# Nanobody substitutions against a CbrC family protein

Target, a CbrC family protein from Enterobacterales: MSRFNYMSDNYLTTIFTEDSFTCDCCRKVSDLKYIGPQYSSVTNDAMLCTQCIQTGEAVESGLVSFFNEIDHECVDGNVSSEICYRTPGFFTWQDQEWATHCNDACEFHGDASAQDIIDADEKTIHTWMERYDQSRKDWESFMTGYAPGGDQGVYKFICKHCNAIVINWDFS

Starting nanobody, numbered sequentially along the chain: QLQLVESGGGLVQAGGSMRLSCAASGSTVSFLSGWHRQAPGKQRELVAAIVGDRTSYDDSVKGRFTISRDNTKNTVYLQMNSLKVEDTAVYYCARGPLGTGEFDYWGQGTQVTVSS

Predicted structure:
Amino acid sequence: MSRFNYMSDNYLTTIFTEDSFTCDCCRKVSDLKYIGPQYSSVTNDAMLCTQCIQTGEAVESGLVSFFNEIDHECVDGNVSSEICYRTPGFFTWQDQEWATHCNDACEFHGDASAQDIIDADEKTIHTWMERYDQSRKDWESFMTGYAPGGDQGVYKFICKHCNAIVINWDFS
Amino acid sequence: QLQLVESGGGLVQAGGSMRLSCAASGSTVSFLSGWHRQAPGKQRELVAAIVGDRTSYDDSVKGRFTISRDNTKNTVYLQMNSLKVEDTAVYYCARGPLGTGEFDYWGQGTQVTVSS
């Protein structure tokens, strides 16, 4: 099973597609092609299989970067290495900061739905307030009326240990 | 080397429509795409941006302008409807990498002139 420790299976269906191709990294034929975000200074739209991303070969060979960032003080070095070098990226307006909780990286679940925001519990709201130095009034002001696809990006993460929902956000 | 080439500019009557195209060639995959404009004596301003499935527009163009992308042609478009004299400017396409919020690559610009 091709899986990433810090991405939900549902999100993975949006960044991989069934297509027969030759991987630009390992030169082997694969049936599952990466169609998510990537950056390269050496090629245009590298064709990548899941294994070359999971092992880090796609990044280590210099073929692509995914630009994930994570607070290295909040997680073990092996976790930060996995997020930065062996995990696909996700589309943001500004930066691709990975949420942390319980001394680990959180699992990325894609854009938050409007319902996710309506259903946010007190812990989720307070974690966001503390992380971004914002008030509860700011949450209400910025998050009321949110819908994905516009100039406000809201990104859903779930802690793998306690299942807390952690919300990251940015604007265009 | 990533190169961006705008096309589609020119003269148009107020109330008219125009479509700008920005073709990209080269080896850099860029995910943040945008159109900026600069009128004489004014600062360059972001008009519209697209990243993934998300779009963003300056308030002055919302409802009139639409940014879109055709990945098979590596081209980004700006459809401009209901044009106003105030939309007269040089329009620049730009691209940037994910996770930086910055546009690193710029086209040379195309003139759009809206006459009354």

All structures and changes in binding described here are predicted, not measured.

## S56K

This mutant is predicted to bind more weakly than the starting design, which remains the template for further substitutions. Binder Ser56 in CDR2 lies against target Trp93 and Asp151 and hydrogen-bonds to Ser172. Lysine keeps these contacts, so they don't explain the drop, though its length may suit the site poorly.

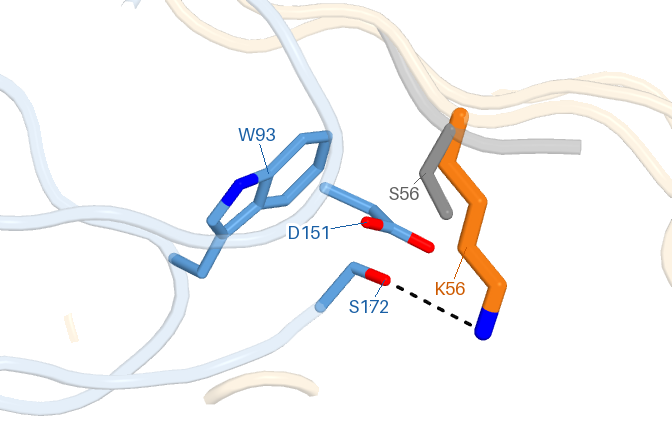
S56K beside target Trp93, Asp151 and Ser172, with the old side chain gray, the new one orange and the target's residues blue. In every panel, a dashed line is a polar contact in that particular model; only those that persist from model to model count as bonds in the text.

## V29F

The calculations indicate that V29F is roughly neutral toward complex formation. In CDR1, Val29 rests on target Asn44, whereas phenylalanine meets Tyr39 instead. Trading one contact for another apparently gains nothing, and the template keeps valine.

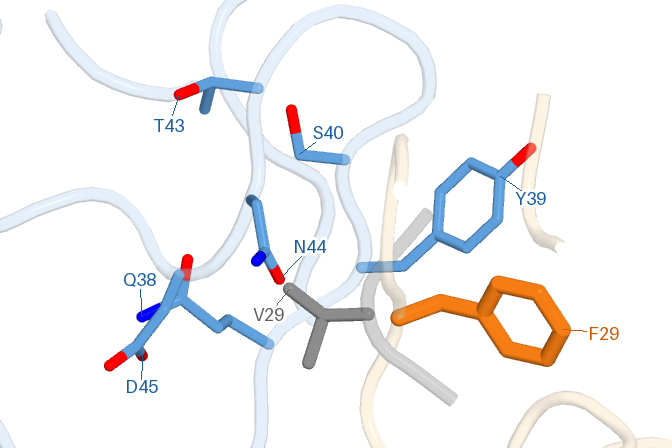
V29F near target Gln38, Tyr39 and Asn44.

## F31I+R54Y

In the model, this pair seems to hurt binding badly. Binder Phe31 in CDR1 covers target Pro37, Gln38 and Tyr39. Arg54 in CDR2 forms a salt bridge with target Asp111, hydrogen-bonds to the Phe91 backbone and lies against Trp93, Gly149 and Tyr155. The mutant cannot be placed reliably, so its contacts are unknown. Losing the positive charge is a plausible cause, but F31I may contribute.

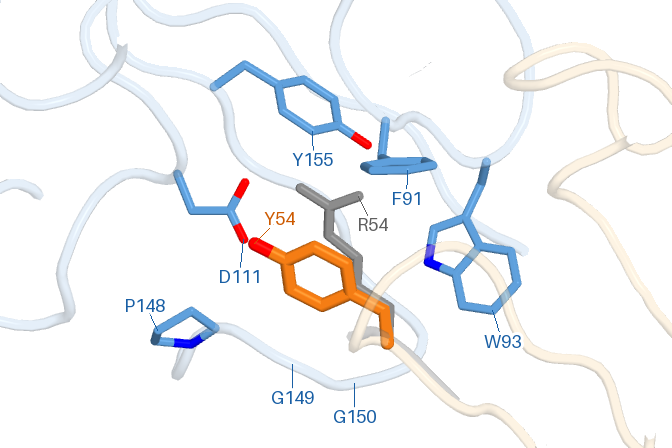
R54Y overlaid on the template's pose, near target Phe91, Trp93, Asp111 and Tyr155.

## F31Y+G101W

F31Y+G101W is expected to raise affinity greatly. Gly101 in CDR3 only grazes target Trp93 and Gln94, while tryptophan packs against Trp93 and Ser172 and hydrogen-bonds to the Trp93 backbone. Binder Tyr31 keeps only the contact with target Tyr39. Elsewhere, binder Lys62 gains a salt bridge to target Asp151, while binder Thr28 and Val51 lose their contacts with target Tyr39 and Thr92, respectively.

A large ring filling space that glycine leaves empty is an appealing explanation, but neither substitution is tested alone. Both enter the template.

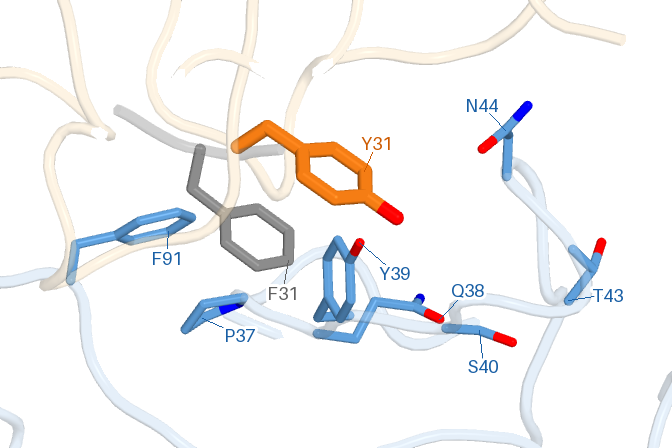
F31Y beside target Pro37, Gln38 and Tyr39.

## G26A+R54Q

This binder is predicted to bind far more weakly than the template. Binder Gly26 has no stable contact to lose, whereas neutral glutamine cannot replace Arg54's salt bridge to target Asp111. That again suggests charge matters, although there is no trustworthy pose and alanine could also restrict the CDR1 backbone.

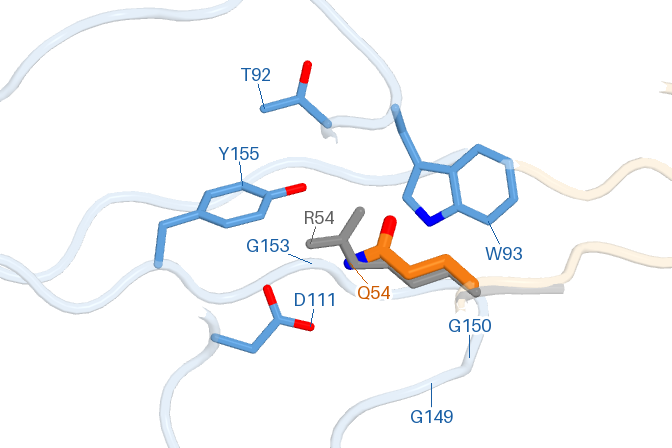
R54Q overlaid on the template's pose, near target Trp93, Asp111 and Tyr155.

## S56G+D104Y

By calculation, S56G+D104Y strongly disfavors complex formation. In this template, Ser56 rests on target Trp93 and hydrogen-bonds to both Asp151 and Ser172. Glycine hardly reaches them, and new backbone hydrogen bonds from binder Thr55 and Tyr57 to target Asp151 apparently fail to compensate. Binder position 104 has no lasting contact either way, though an indirect effect is possible.

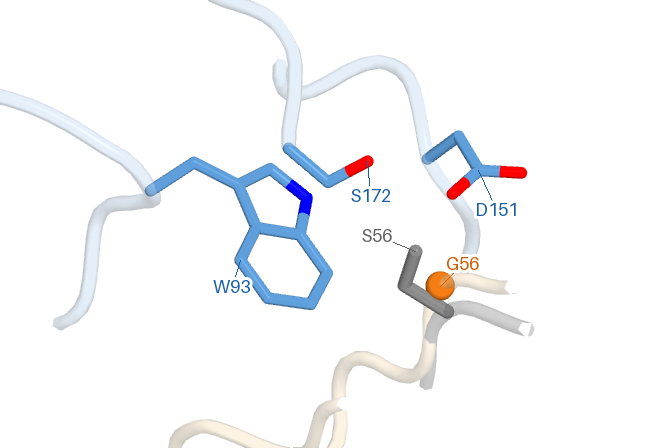
S56G beside target Trp93, Asp151 and Ser172.

## S33M

S33M seems to help predicted binding and joins the template. Neither serine nor methionine at this CDR1 position makes a steady target contact, but the neighbors change. Binder Val29 gains target Ile35, and binder Tyr31 gains target Gln38 and a hydrogen bond to the Asn44 backbone, while binder Ser30 loses Gln38. Methionine may act by reshaping the loop from within the nanobody.

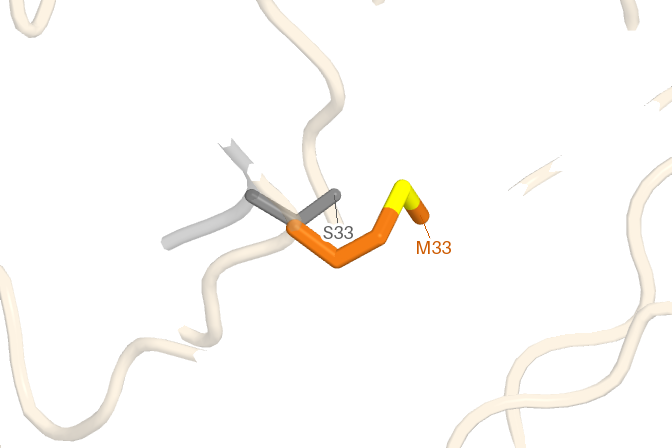
S33M, with no target residue close enough to draw.

## R54E+Y105W

These substitutions are expected to lower affinity sharply. Glutamate puts a negative charge where Arg54 pairs with target Asp111, so repulsion is a reasonable guess. Tyr105 in CDR3 only brushes target Asn44. Without a dependable mutant structure, the tryptophan's role stays open.

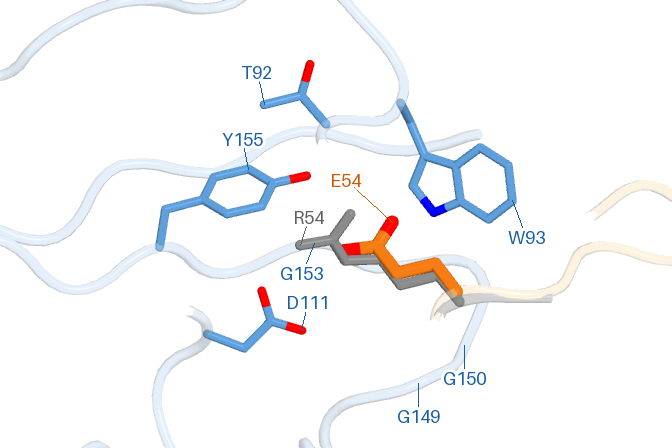
R54E overlaid on the template's pose, near target Trp93, Asp111 and Tyr155.

## S30N

The S30N mutant is modelled as binding more weakly than the template. Binder Ser30 hydrogen-bonds to the backbone of target Gly36. Asparagine touches target Ile35, Gly36 and Gln38 but lacks that bond, and binder Val29 comes off Ile35. A short, well-placed hydroxyl appears to be worth more here than broader contact.

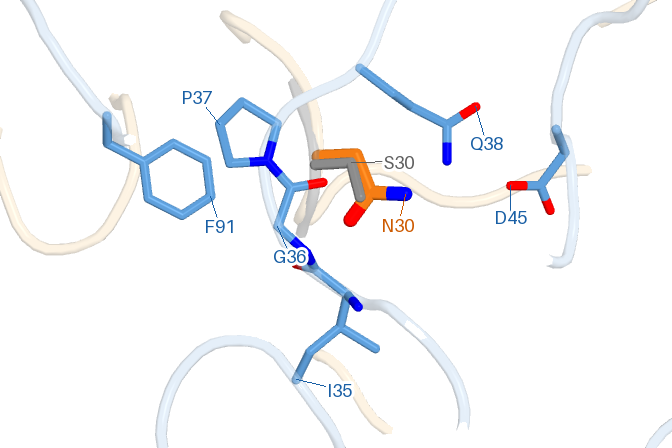
S30N beside target Ile35, Gly36 and Gln38.

## V29L+L98G

The calculations indicate that V29L+L98G disfavors the complex. Binder Leu29 meets target Ile35 as valine does. In CDR3, however, Leu98 sits against target Pro37 and Phe91, while glycine merely skims Phe67. The lost hydrophobic packing probably outweighs a new contact between binder Tyr31 and target Asp45.

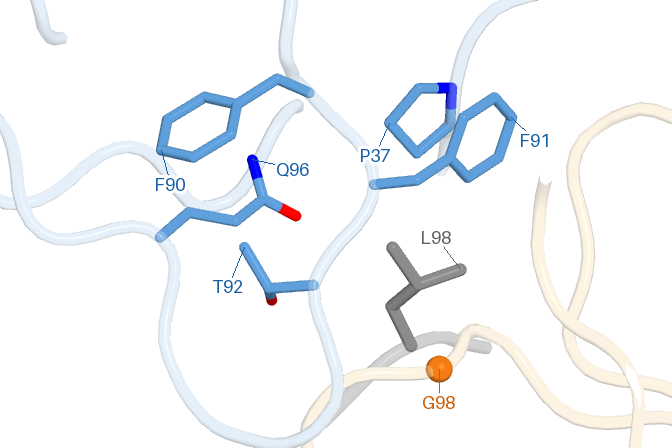
L98G near target Pro37, Phe91 and Thr92.

## S27G+Y105A

This pair seems to hurt modelled binding severely. Binder Ser27's packing against target Asp45 fades to a light touch, and Ala105 loses tyrosine's faint contact with target Asn44. Binder Val29, Ser30 and Arg95 also lose their holds on target Ile35, Gly36 and Asn44, respectively, although binder Gly26 and Thr28 gain backbone hydrogen bonds. The spread of changes suggests the loops settle differently, and either substitution could be responsible.

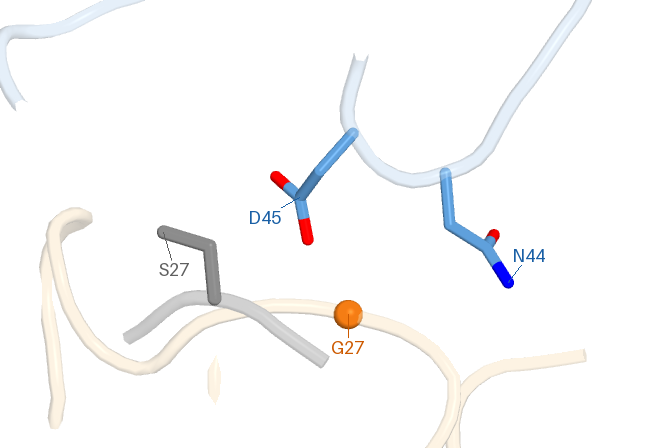
S27G near target Asn44 and Asp45, with the old binder overlaid on the new pose.

## V29S+S56F

V29S+S56F is expected to reduce affinity greatly. Serine at binder position 29 gives up most of valine's contact with target Ile35. Binder Phe56 still meets target Trp93 and Ser172, but its ring cannot supply serine's hydrogen bonds to Asp151 and Ser172. Both losses may count.

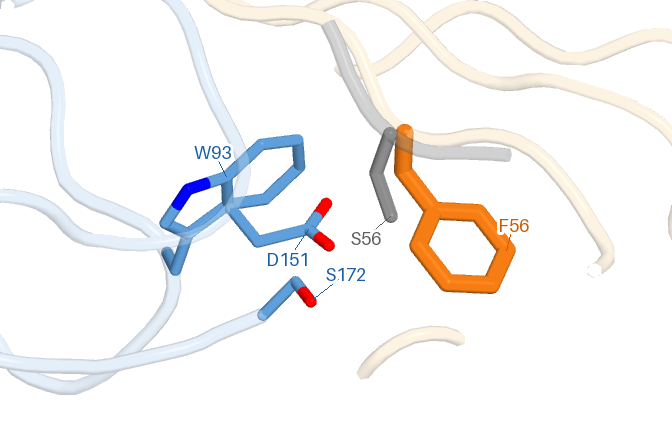
S56F beside target Trp93, Asp151 and Ser172.

## S56F+G99D

Predicted binding is much weaker than the template's. Binder Phe56 again forfeits serine's hydrogen bonds. In CDR3, Gly99 lightly touches target Trp93 and Gln94, while aspartate packs against Gln94 and brings its charge close to target Asp95. Repulsion may add to the cost.

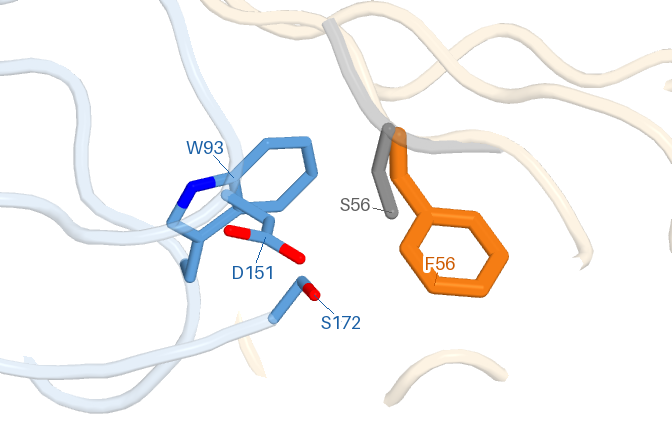
S56F in this pairing, with target Trp93, Asp151 and Ser172.

## R54K+L98V

The calculations indicate that R54K+L98V favors complex formation, and both substitutions enter the template. Binder Lys54 preserves arginine's contacts, including the salt bridge to target Asp111, and binder Val98 stays on target Pro37 and Phe91. Each also picks up target Thr92. Binder Tyr31, Ala49 and Thr100 gain packing against target Asp45, Trp93 and Phe67, respectively. Smaller side chains of the same chemistry may allow a closer fit.

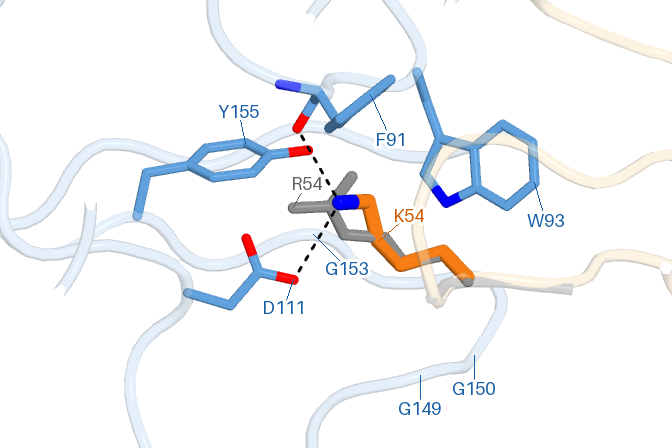
R54K among target Phe91, Trp93, Asp111 and Tyr155.

## K54Y

K54Y seems very damaging to predicted binding. The mutant has no reliable pose, but this time position 54 changes alone. Tyrosine cannot reproduce lysine's salt bridge to target Asp111, which supports the inference that the site needs a positive charge.

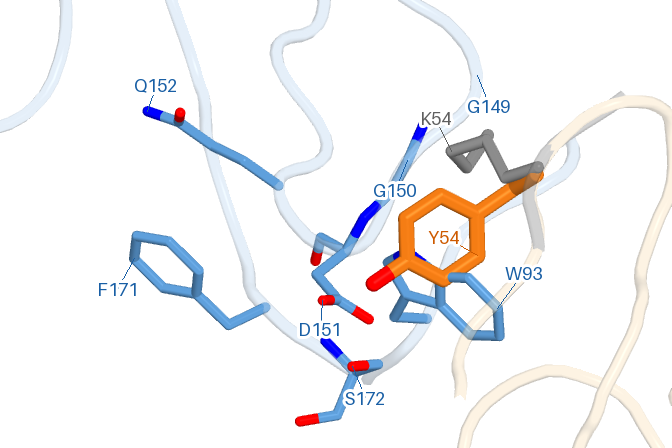
K54Y overlaid on the template's pose, near target Trp93, Gly149 and Asp151.

## D53E+K54R

This pair is expected to leave affinity about the same, so the template stands. Either acid at binder position 53 only grazes target Gly149. Arg54 retains the bridge to target Asp111 but loses Thr92, and binder Ala49 leaves target Trp93. Both positive residues seem acceptable, which hints, without proving it, that Val98 contributes to the earlier gain.

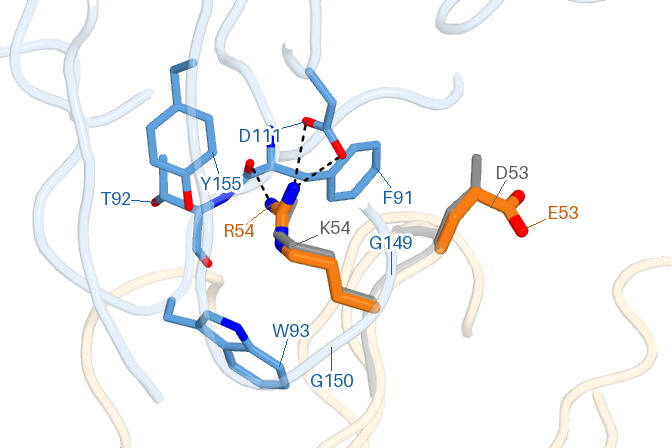
D53E+K54R near target Trp93, Asp111 and Gly149.

## What this target wants

The best design carries F31Y+S33M+R54K+L98V+G101W and is predicted to bind far more strongly than the start.

Final sequence: QLQLVESGGGLVQAGGSMRLSCAASGSTVSYLMGWHRQAPGKQRELVAAIVGDKTSYDDSVKGRFTISRDNTKNTVYLQMNSLKVEDTAVYYCARGPVGTWEFDYWGQGTQVTVSS

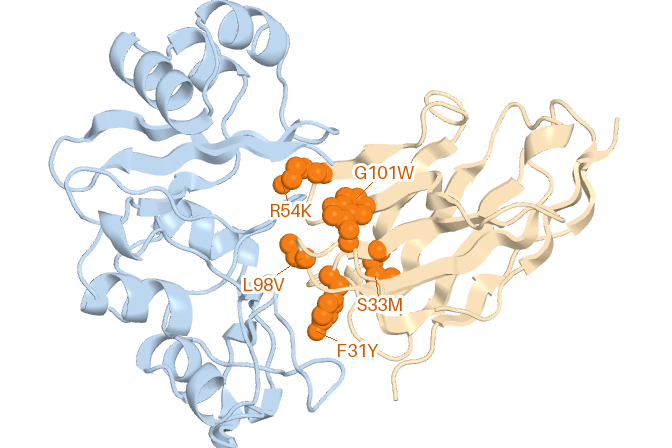
The final complex, with the target pale blue, the binder pale orange and side chains that differ from the start as orange spheres.

In CDR2, the predictions favor lysine or arginine at position 54, facing target Asp111, and a small hydrogen-bonding serine at 56, facing target Asp151 and Ser172. In CDR3, they favor a hydrophobic residue at 98 against target Pro37 and Phe91. Tryptophan at 101, against target Trp93, is favored together with tyrosine at 31. CDR1 does best with serine at 30 bonding to the target backbone, a hydrophobic residue at 29 against target Ile35, and methionine at 33, probably as indirect support.

The predictions argue against neutral or acidic residues at binder position 54, and against bulky residues at 56. On the evidence of paired substitutions only, they also discourage glycine at 27, 56 or 98, and an acid at 99 beside target Asp95.